Side-chain changes in a minibinder against a putative exported protein from Yersinia

The target, a putative exported protein from Yersinia or possibly one domain of it, had the sequence: MAQPYAQEITRAQSLNLQKVGTVSAQVFGSPMDIEAEIKRRANASGAPYYLIIMMSDSVYPGIWYANALLYK

The starting binder, 85 residues long, had the sequence: MSKVIKELKEMEKKFKKLKKSKDFKEIAKIMKEVKKYLKKETGIKPKLRRFQRKGEEYWNYRLNYDGLIIILEIDKKGNFWLDIL

Predicted complex (target, then binder):
């Protein structure tokens, strides 16, 4: 079976995991577009889990910004 | 490591100790102290923001300082996290 893509977790799930990094992204589009970009960056990092801690377009409407923590 | 980053890490240790207390008044006092400290040291008034995702709800302060993104989070149970990106 192919290696699974990084999975989004909740903060509760992260409590038993080890933080190994962070990723941030900014994309034009919808909330789904920034979610996909964060997942892509988490995959590129090699981390199996990521936790989104901020997601917003409040500074520039239509330009989505997010920060996530990486776990293993 | 800048003075601000060191102080924020010390505050995180303090908040982790208070995690057991579930004392809303003490948690609110510390969040006020963190806000006051950040405004004093950075000149930036941090904005308290609600974040909700996958059935979890947090309040956080987010600011950019010294090339870093600093996010302070607290939930209704008094759990506290400091994330420096």
């Amino acid at each position: 079976m192919a290696q699974p893509y990084a999975q989004e977790i909740t903060r509760a799930q992260s409590l038993n995991l080890q933080k190994v990094g962070t990723v941030s992204a900014q994309v034009f589009g919808s909330p789904m577009d920034i979610e996909a970009e964060i997942k892509r960056r988490a995959n590129a990092s090699g981390a199996p889990y990521y936790l989104i801690i901020m997601m917003s377009d409040s500074v520039y409407p239509g330009i989505w910004y997010a920060n996530a923590l990486l776990y293993k | 490591m800048s003075k601000v980053i060191k102080e924020l890490k010390e505050m995180e240790k303090k908040f982790k100790k208070l995690k057991k207390s579930k004392d809303f008044k003490e948690i609110a006092k510390i969040m006020k102290e963190v806000k006051k400290y950040l405004k004093k040291e950075t000149g930036i008034k941090p904005k308290l923001r609600r974040f909700q995702r996958k059935g979890e709800e947090y309040w956080n302060y987010r600011l950019n300082y010294d090339g870093l993104i600093i996010i302070l989070e607290i939930d209704k149970k008094g759990n506290f996290w400091l994330d420096i990106l």

The site on the target comprised strand residues, including Thr22, Ile52 to Met55, Asn67 and Leu69, together with helical Arg11, Ala12, Leu15 and Glu35 and nearby loops. The starting binder faced it mainly with side chains from four strands. All structures and binding outcomes described here were computed, and none was measured.

The first design placed phenylalanine in place of the binder's Arg53 and aspartate in place of Trp81, a pair that seemed unfavorable to predicted binding. Arg53, on the first strand, had formed salt bridges with target Glu8 and Glu35 and lain against Ile52, while Trp81, on the fourth, had rested on target Arg11. Phenylalanine cannot form salt bridges, and aspartate offers no broad face for packing. Either loss could have mattered, but the variant could not be positioned reliably on the target.

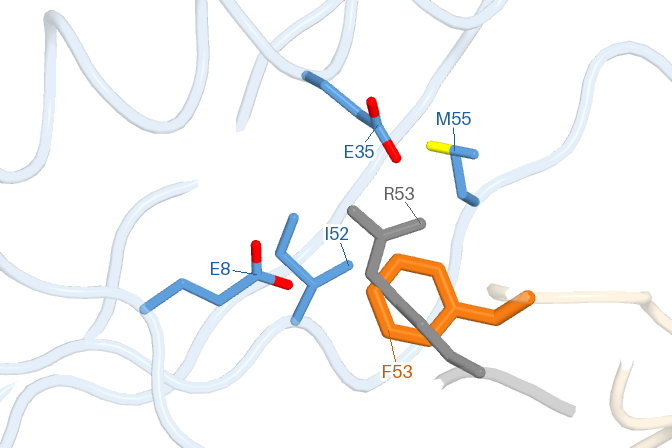
Phenylalanine in place of Arg53 near target Glu8, Glu35, Ile52 and Met55, with the old side chain gray, the new one orange and target residues blue. Here and below, any dashes link polar atoms that lie close in one sampled model; the discussion ignores those that don't recur across predictions.

For the binder carrying isoleucine in place of Lys9, predicted association was on par with the starting design. Neither residue at this position in the first helix kept a contact with the target, which probably explains why the lost charge mattered little.

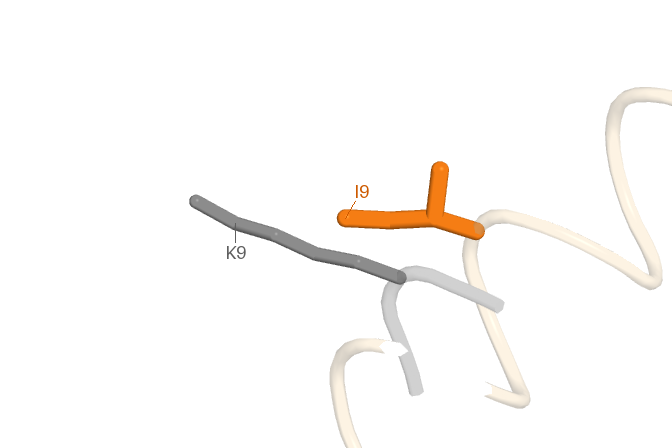
Isoleucine in place of Lys9, with no target residue close enough to draw.

With glutamate in place of Tyr58, on the second strand, predicted association deteriorated. The tyrosine had packed against target Arg11, and the variant had no dependable placement. An acid beside an arginine might look attractive, but the result suggested that the ring was more useful here than a complementary charge.

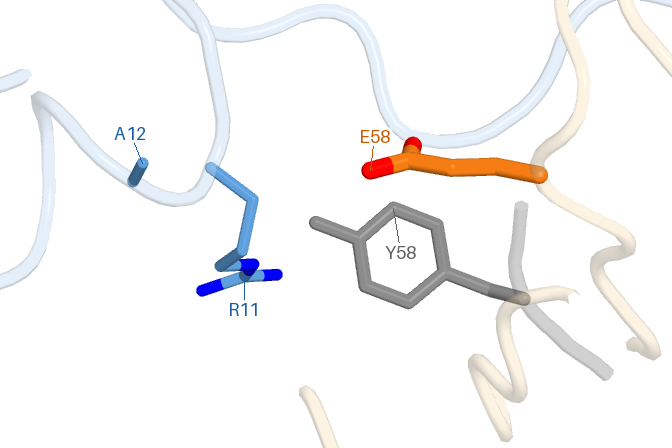
Glutamate in place of Tyr58, beside target Arg11 and Ala12.

Valine in place of Ile84, on the fourth strand, seemed inconsequential for predicted binding. Isoleucine had made no lasting contact, and valine only grazed target Lys19. Both are nonpolar, β-branched residues well suited to a strand, so little was presumably disturbed.

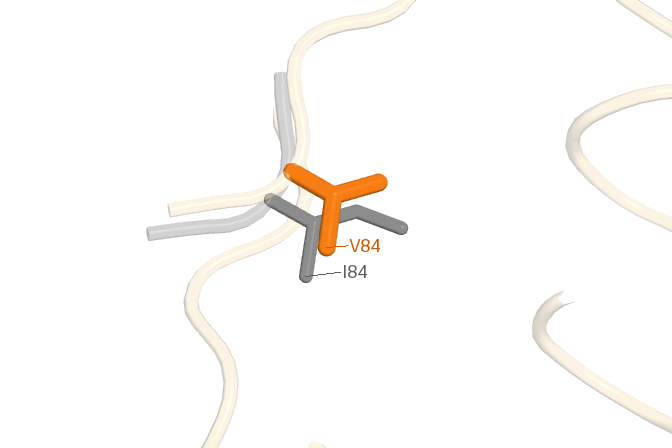
Valine in place of Ile84, with no target residue near enough to show.

For the binder carrying aspartate in place of Tyr58 and glutamine in place of Trp81, predicted association was disfavored relative to the starting design. Both rings that had lain against target Arg11 were gone, and no trustworthy arrangement of the complex emerged. Aromatic faces pack well against arginine's long chain and flat guanidinium group, so their removal was a plausible cause, though the two changes could not be weighed separately.

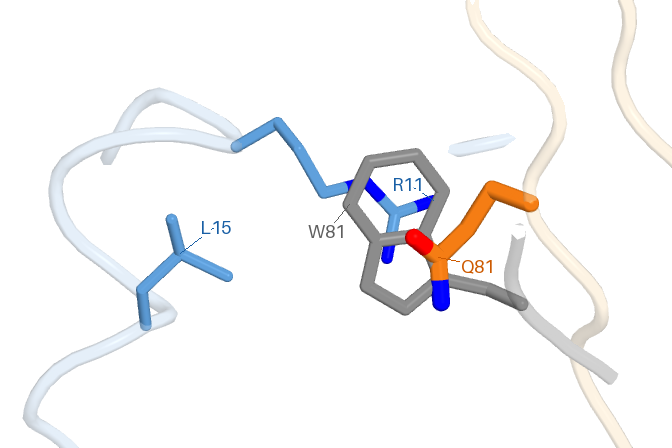
Glutamine in place of Trp81, beside target Arg11 and Leu15.

With glutamine in place of Phe51 and lysine in place of Arg53, modelled association weakened. Phe51, on the first strand, had covered the target's nonpolar stretch from Ile52 to Met55, for which a polar amide is a poor match. Lysine kept the charge of Arg53 but lacks the forked end that helps arginine engage two acids, here target Glu8 and Glu35. The variant's position was uncertain, and either change might have been responsible.

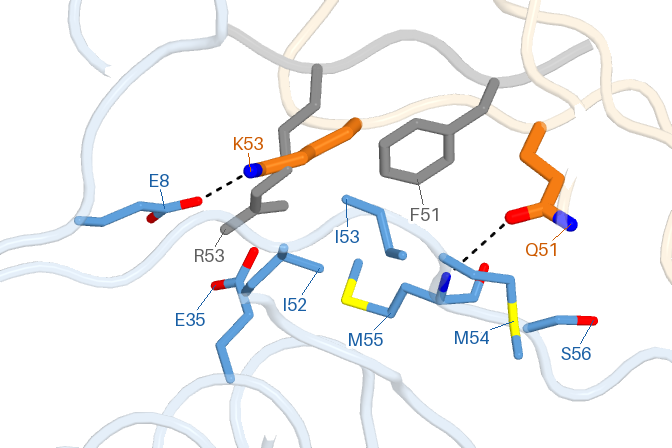
Glutamine in place of Phe51 and lysine in place of Arg53, with target Glu8, Glu35 and Ile52 to Ser56.

Phenylalanine in place of Trp81 appeared to make little difference to predicted binding. The smaller ring still lay on target Arg11 and also met Leu15, while the binder's Ile71 lost touch with target Asn67. An aromatic face seemed sufficient here, without the full size of tryptophan.

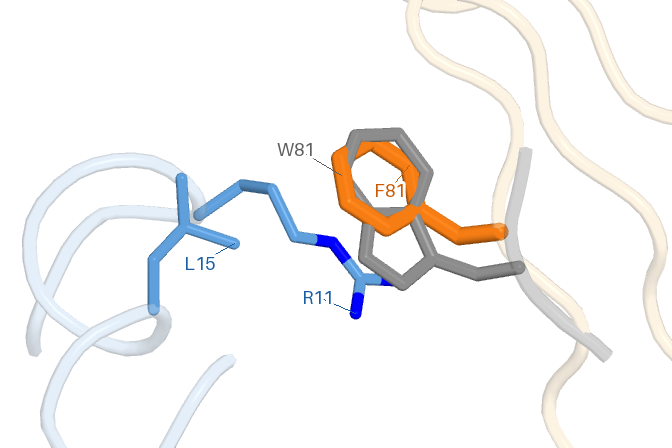
Phenylalanine in place of Trp81, next to target Arg11 and Leu15.

For the binder carrying valine in place of Ile71 and isoleucine in place of Leu85, predicted association matched that of the starting design. On the third strand, Val71 kept the contact with target Ile53 but no longer reached Asn67. At the end of the chain, Ile85 retained leucine's contacts with target Thr22 and Asn67 and added Ile53, and the binder's Trp81 now touched target Leu15. Nonpolar packing seemed to have been redistributed without net benefit.

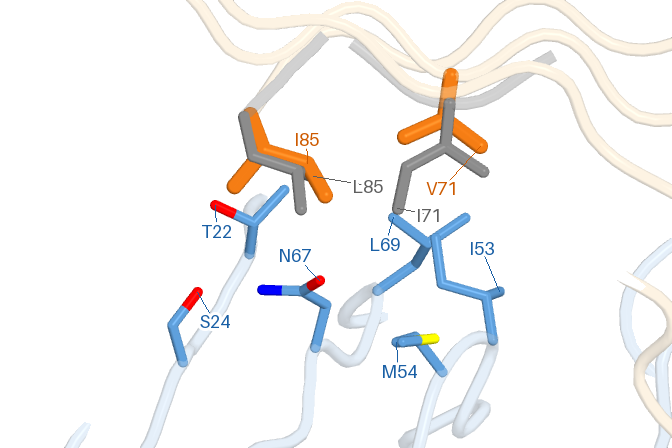
Valine in place of Ile71 and isoleucine in place of Leu85, among target Thr22, Ser24, Ile53, Met54, Asn67 and Leu69.

With aspartate in place of Tyr61 and valine in place of Ile71, predicted association improved, and both were carried forward in the best design so far. Tyr61, on the second strand, had held no regular contact, and aspartate merely brushed target Met54. Val71 again kept target Ile53 and gave up Asn67. These contacts did not explain the gain, and since neither change was made alone, the credit belonged to the pair.

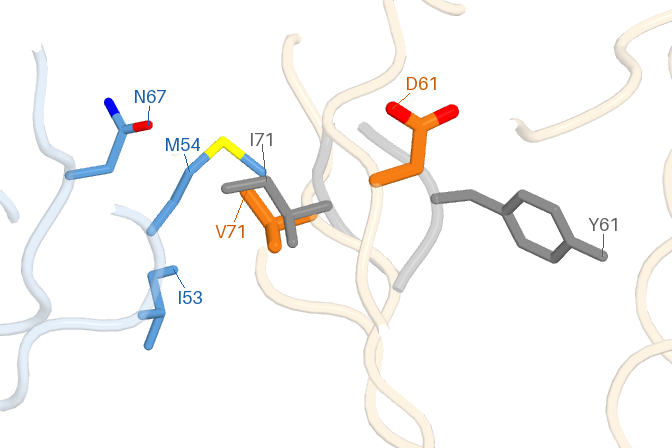
Aspartate in place of Tyr61 and valine in place of Ile71, near target Ile53, Met54 and Asn67.

Leucine in place of the new Val71 seemed unfavorable to predicted binding. It still met target Ile53, but the binder's Asp83 lost its own contact with that residue and formed a salt bridge with target Lys19. Isoleucine and valine, both accommodated here, branch close to the backbone, whereas leucine branches farther out, so shape may have mattered more than size.

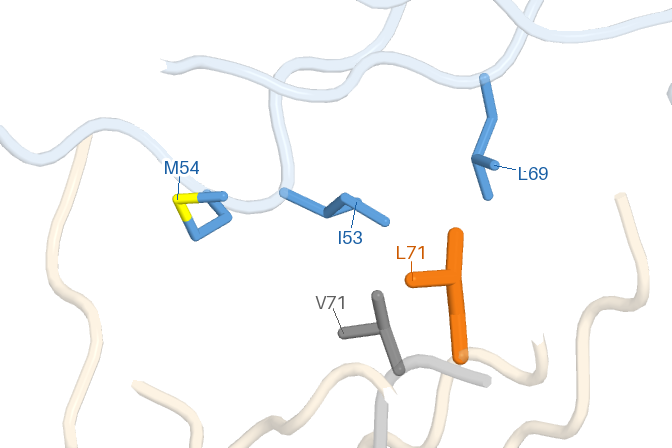
Leucine in place of Val71, near target Ile53, Met54 and Leu69.

For the binder carrying glutamine in place of Trp81, now as a single change, predicted association fell below that of the best design so far. The packing on target Arg11 gave way to a model too uncertain to interpret. Set beside the tolerance for phenylalanine, this pointed to a need for a ring or similar nonpolar bulk.

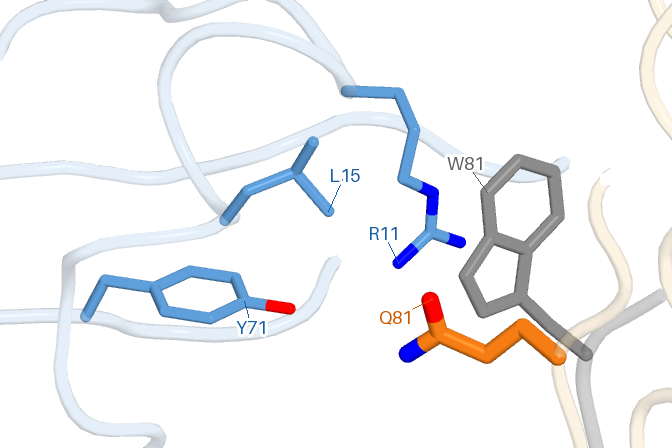
Glutamine in place of Trp81, with target Arg11, Leu15 and Tyr71.

With asparagine in place of both Asp61 and Leu85, predicted association deteriorated sharply, and the binder could not be placed with confidence. Asp61 had only skimmed target Met54, whereas Leu85 had packed against target Thr22 and Asn67. Loss of the nonpolar terminal side chain was the more obvious explanation, but removal of the charge at position 61 could not be excluded.

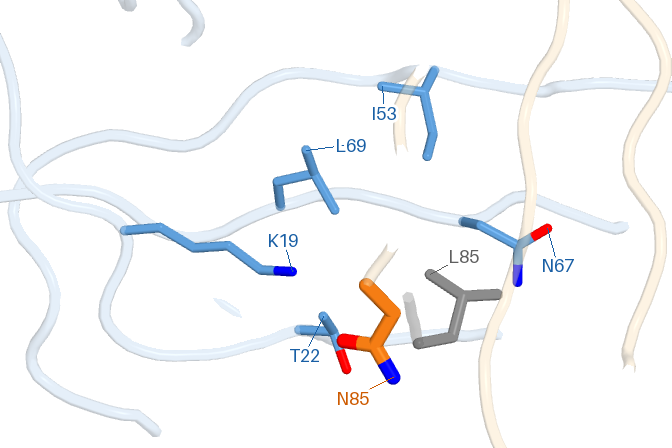
Asparagine in place of Leu85, overlaid on the earlier design's pose, with target Lys19, Thr22, Ile53, Asn67 and Leu69.

Serine in place of Phe51 appeared strongly unfavorable to predicted binding. The ring had covered target Ile53, Met54 and Met55, and without it no reliable binding arrangement was found. A small hydroxyl side chain would leave this hydrophobic patch largely uncovered, which probably accounted for the drop.

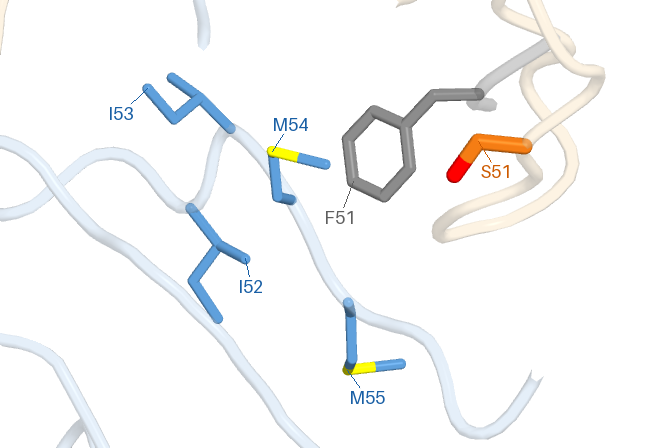
Serine in place of Phe51, facing target Ile52 to Met55.

For the binder carrying serine in place of its Lys22, predicted association was favored over the best design so far, and the change was kept. Neither residue in this loop engaged the target. Elsewhere, the binder's Glu56 lost its packing on target Thr10 and Arg11 and its hydrogen bond to the Arg11 backbone, so the contacts gave no reason for the gain.

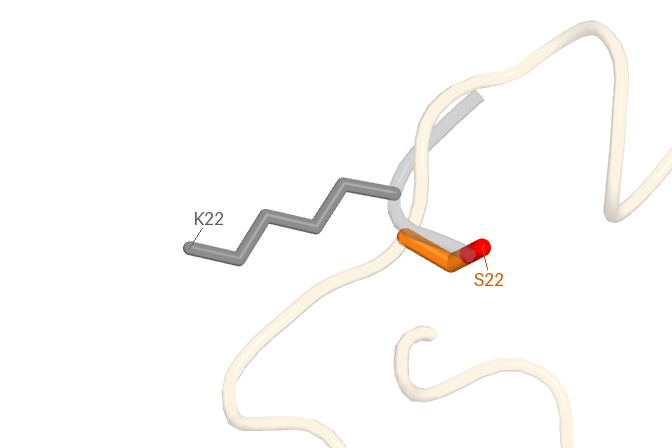
Serine in place of the binder's Lys22, with no target residue within drawing range.

With serine in place of Glu73, on the third strand, predicted association improved, and this change too was retained. Glutamate had formed a salt bridge with target Arg11, which serine scarcely reached. However, the binder's Phe51 gained packing on target Ile53 and Met54, and Glu56 recovered its contact with target Thr10. The shorter side chain may have let the surfaces settle together, outweighing the lost charge pair.

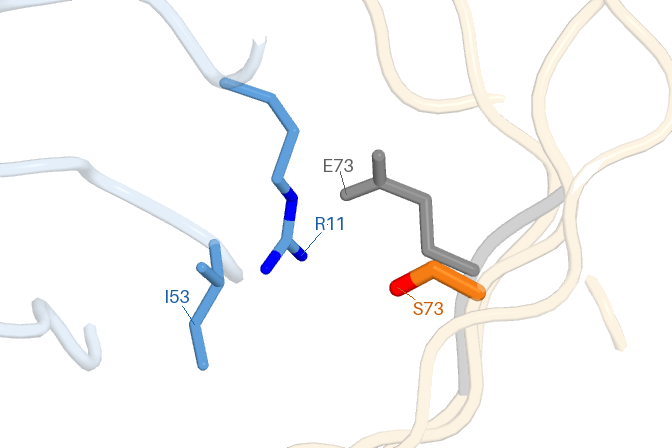
Serine in place of Glu73, near target Arg11 and Ile53.

Glutamate in place of Gln52 seemed to leave predicted binding much as it was, and was not adopted. Although flanked by the binder's Phe51 and Arg53, neither side chain engaged the target, as fits the alternating directions of residues along a strand. Arg53 lost its packing on target Glu8 at no evident cost.

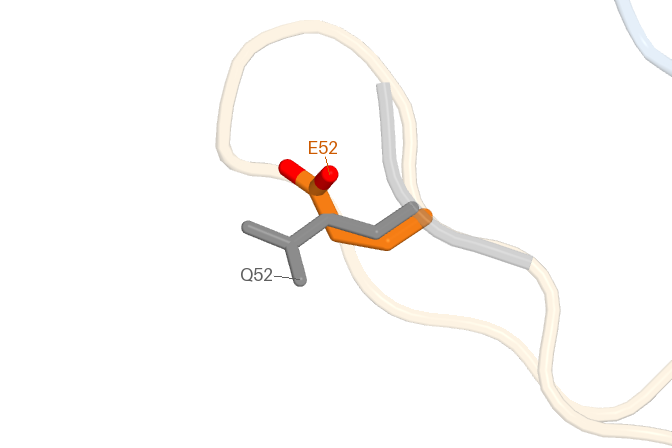
Glutamate in place of Gln52, with no target residue close enough to include.

For the binder carrying valine in place of Phe51, predicted association was heavily disfavored relative to the best design so far. Phenylalanine had spanned target Ile52 to Met55, whereas valine held no stable contact. The binder's Arg62 gained packing on target Met54, and Arg53 lost its packing on target Glu8. Together with the serine result, this suggested that the position needed reach and breadth as well as hydrophobicity.

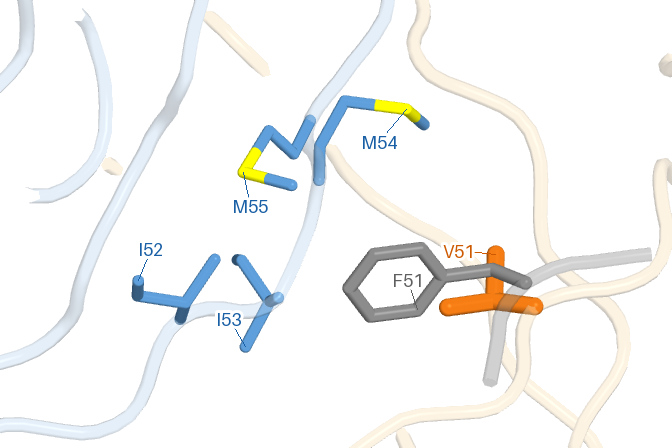
Valine in place of Phe51, opposite target Ile52 to Met55.

With leucine in place of Phe15, in a binder loop, predicted association declined steeply. Neither residue made a persistent target contact, although the binder's Tyr58 gained packing on target Arg11 and Trp81 lost target Leu15. These shifts hardly explained so large a loss. Phe15 may have supported the binder's own fold, but that remained conjecture.

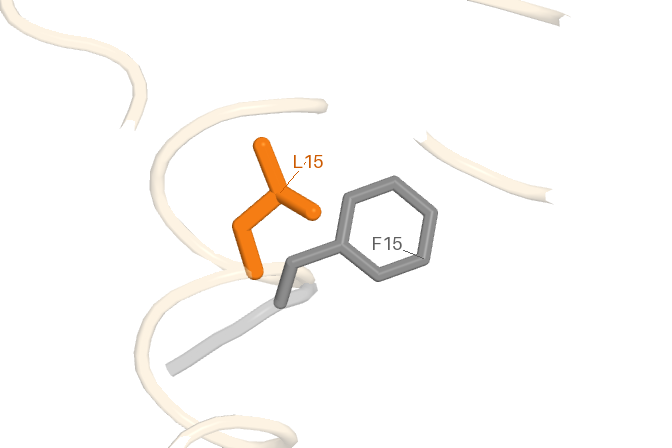
Leucine in place of Phe15, with the old binder overlaid on the new pose and no target residue close enough to draw.

The best design overall carried serine in place of Lys22, aspartate in place of Tyr61, valine in place of Ile71 and serine in place of Glu73. Its predicted binding was far better than that of the starting binder, and its interface was modelled with confidence.

Its sequence was: MSKVIKELKEMEKKFKKLKKSSDFKEIAKIMKEVKKYLKKETGIKPKLRRFQRKGEEYWNDRLNYDGLIIVLSIDKKGNFWLDIL

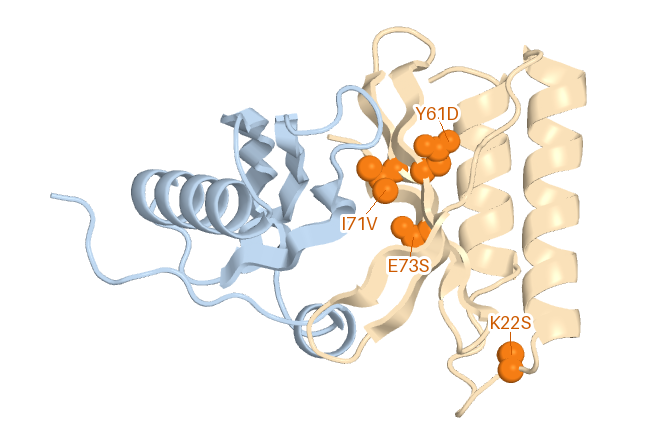
The final complex, with the target pale blue, the binder pale orange and the side chains that differ from the start as orange spheres.

Taken together, the predictions favored a large aromatic side chain at binder position 51 over target Ile52 to Met55, and tryptophan or phenylalanine at 81 against target Arg11 and Leu15. They favored a β-branched residue at 71 on target Ile53 and, less certainly, leucine or isoleucine at 85 beside target Thr22 and Asn67. Arg53 bridged target Glu8 and Glu35, although it was never changed alone. In the final model, the binder's Glu56 and Asn60 hydrogen-bonded to the target backbone, Arg62 hydrogen-bonded to target Asn67, and Asp83 paired with target Arg11, but none of these was varied.

Serine was preferred to glutamate at binder position 73, and the predictions also favored serine at 22 and the pairing of Asp61 with Val71, for reasons the contacts left open. They argued against small side chains at 51, glutamine at 81, leucine at 71 and glutamate in place of Tyr58, and for keeping Phe15 despite its lack of target contact. Around target Arg11 in particular, they favored keeping aromatic side chains over trading them for acids or amides.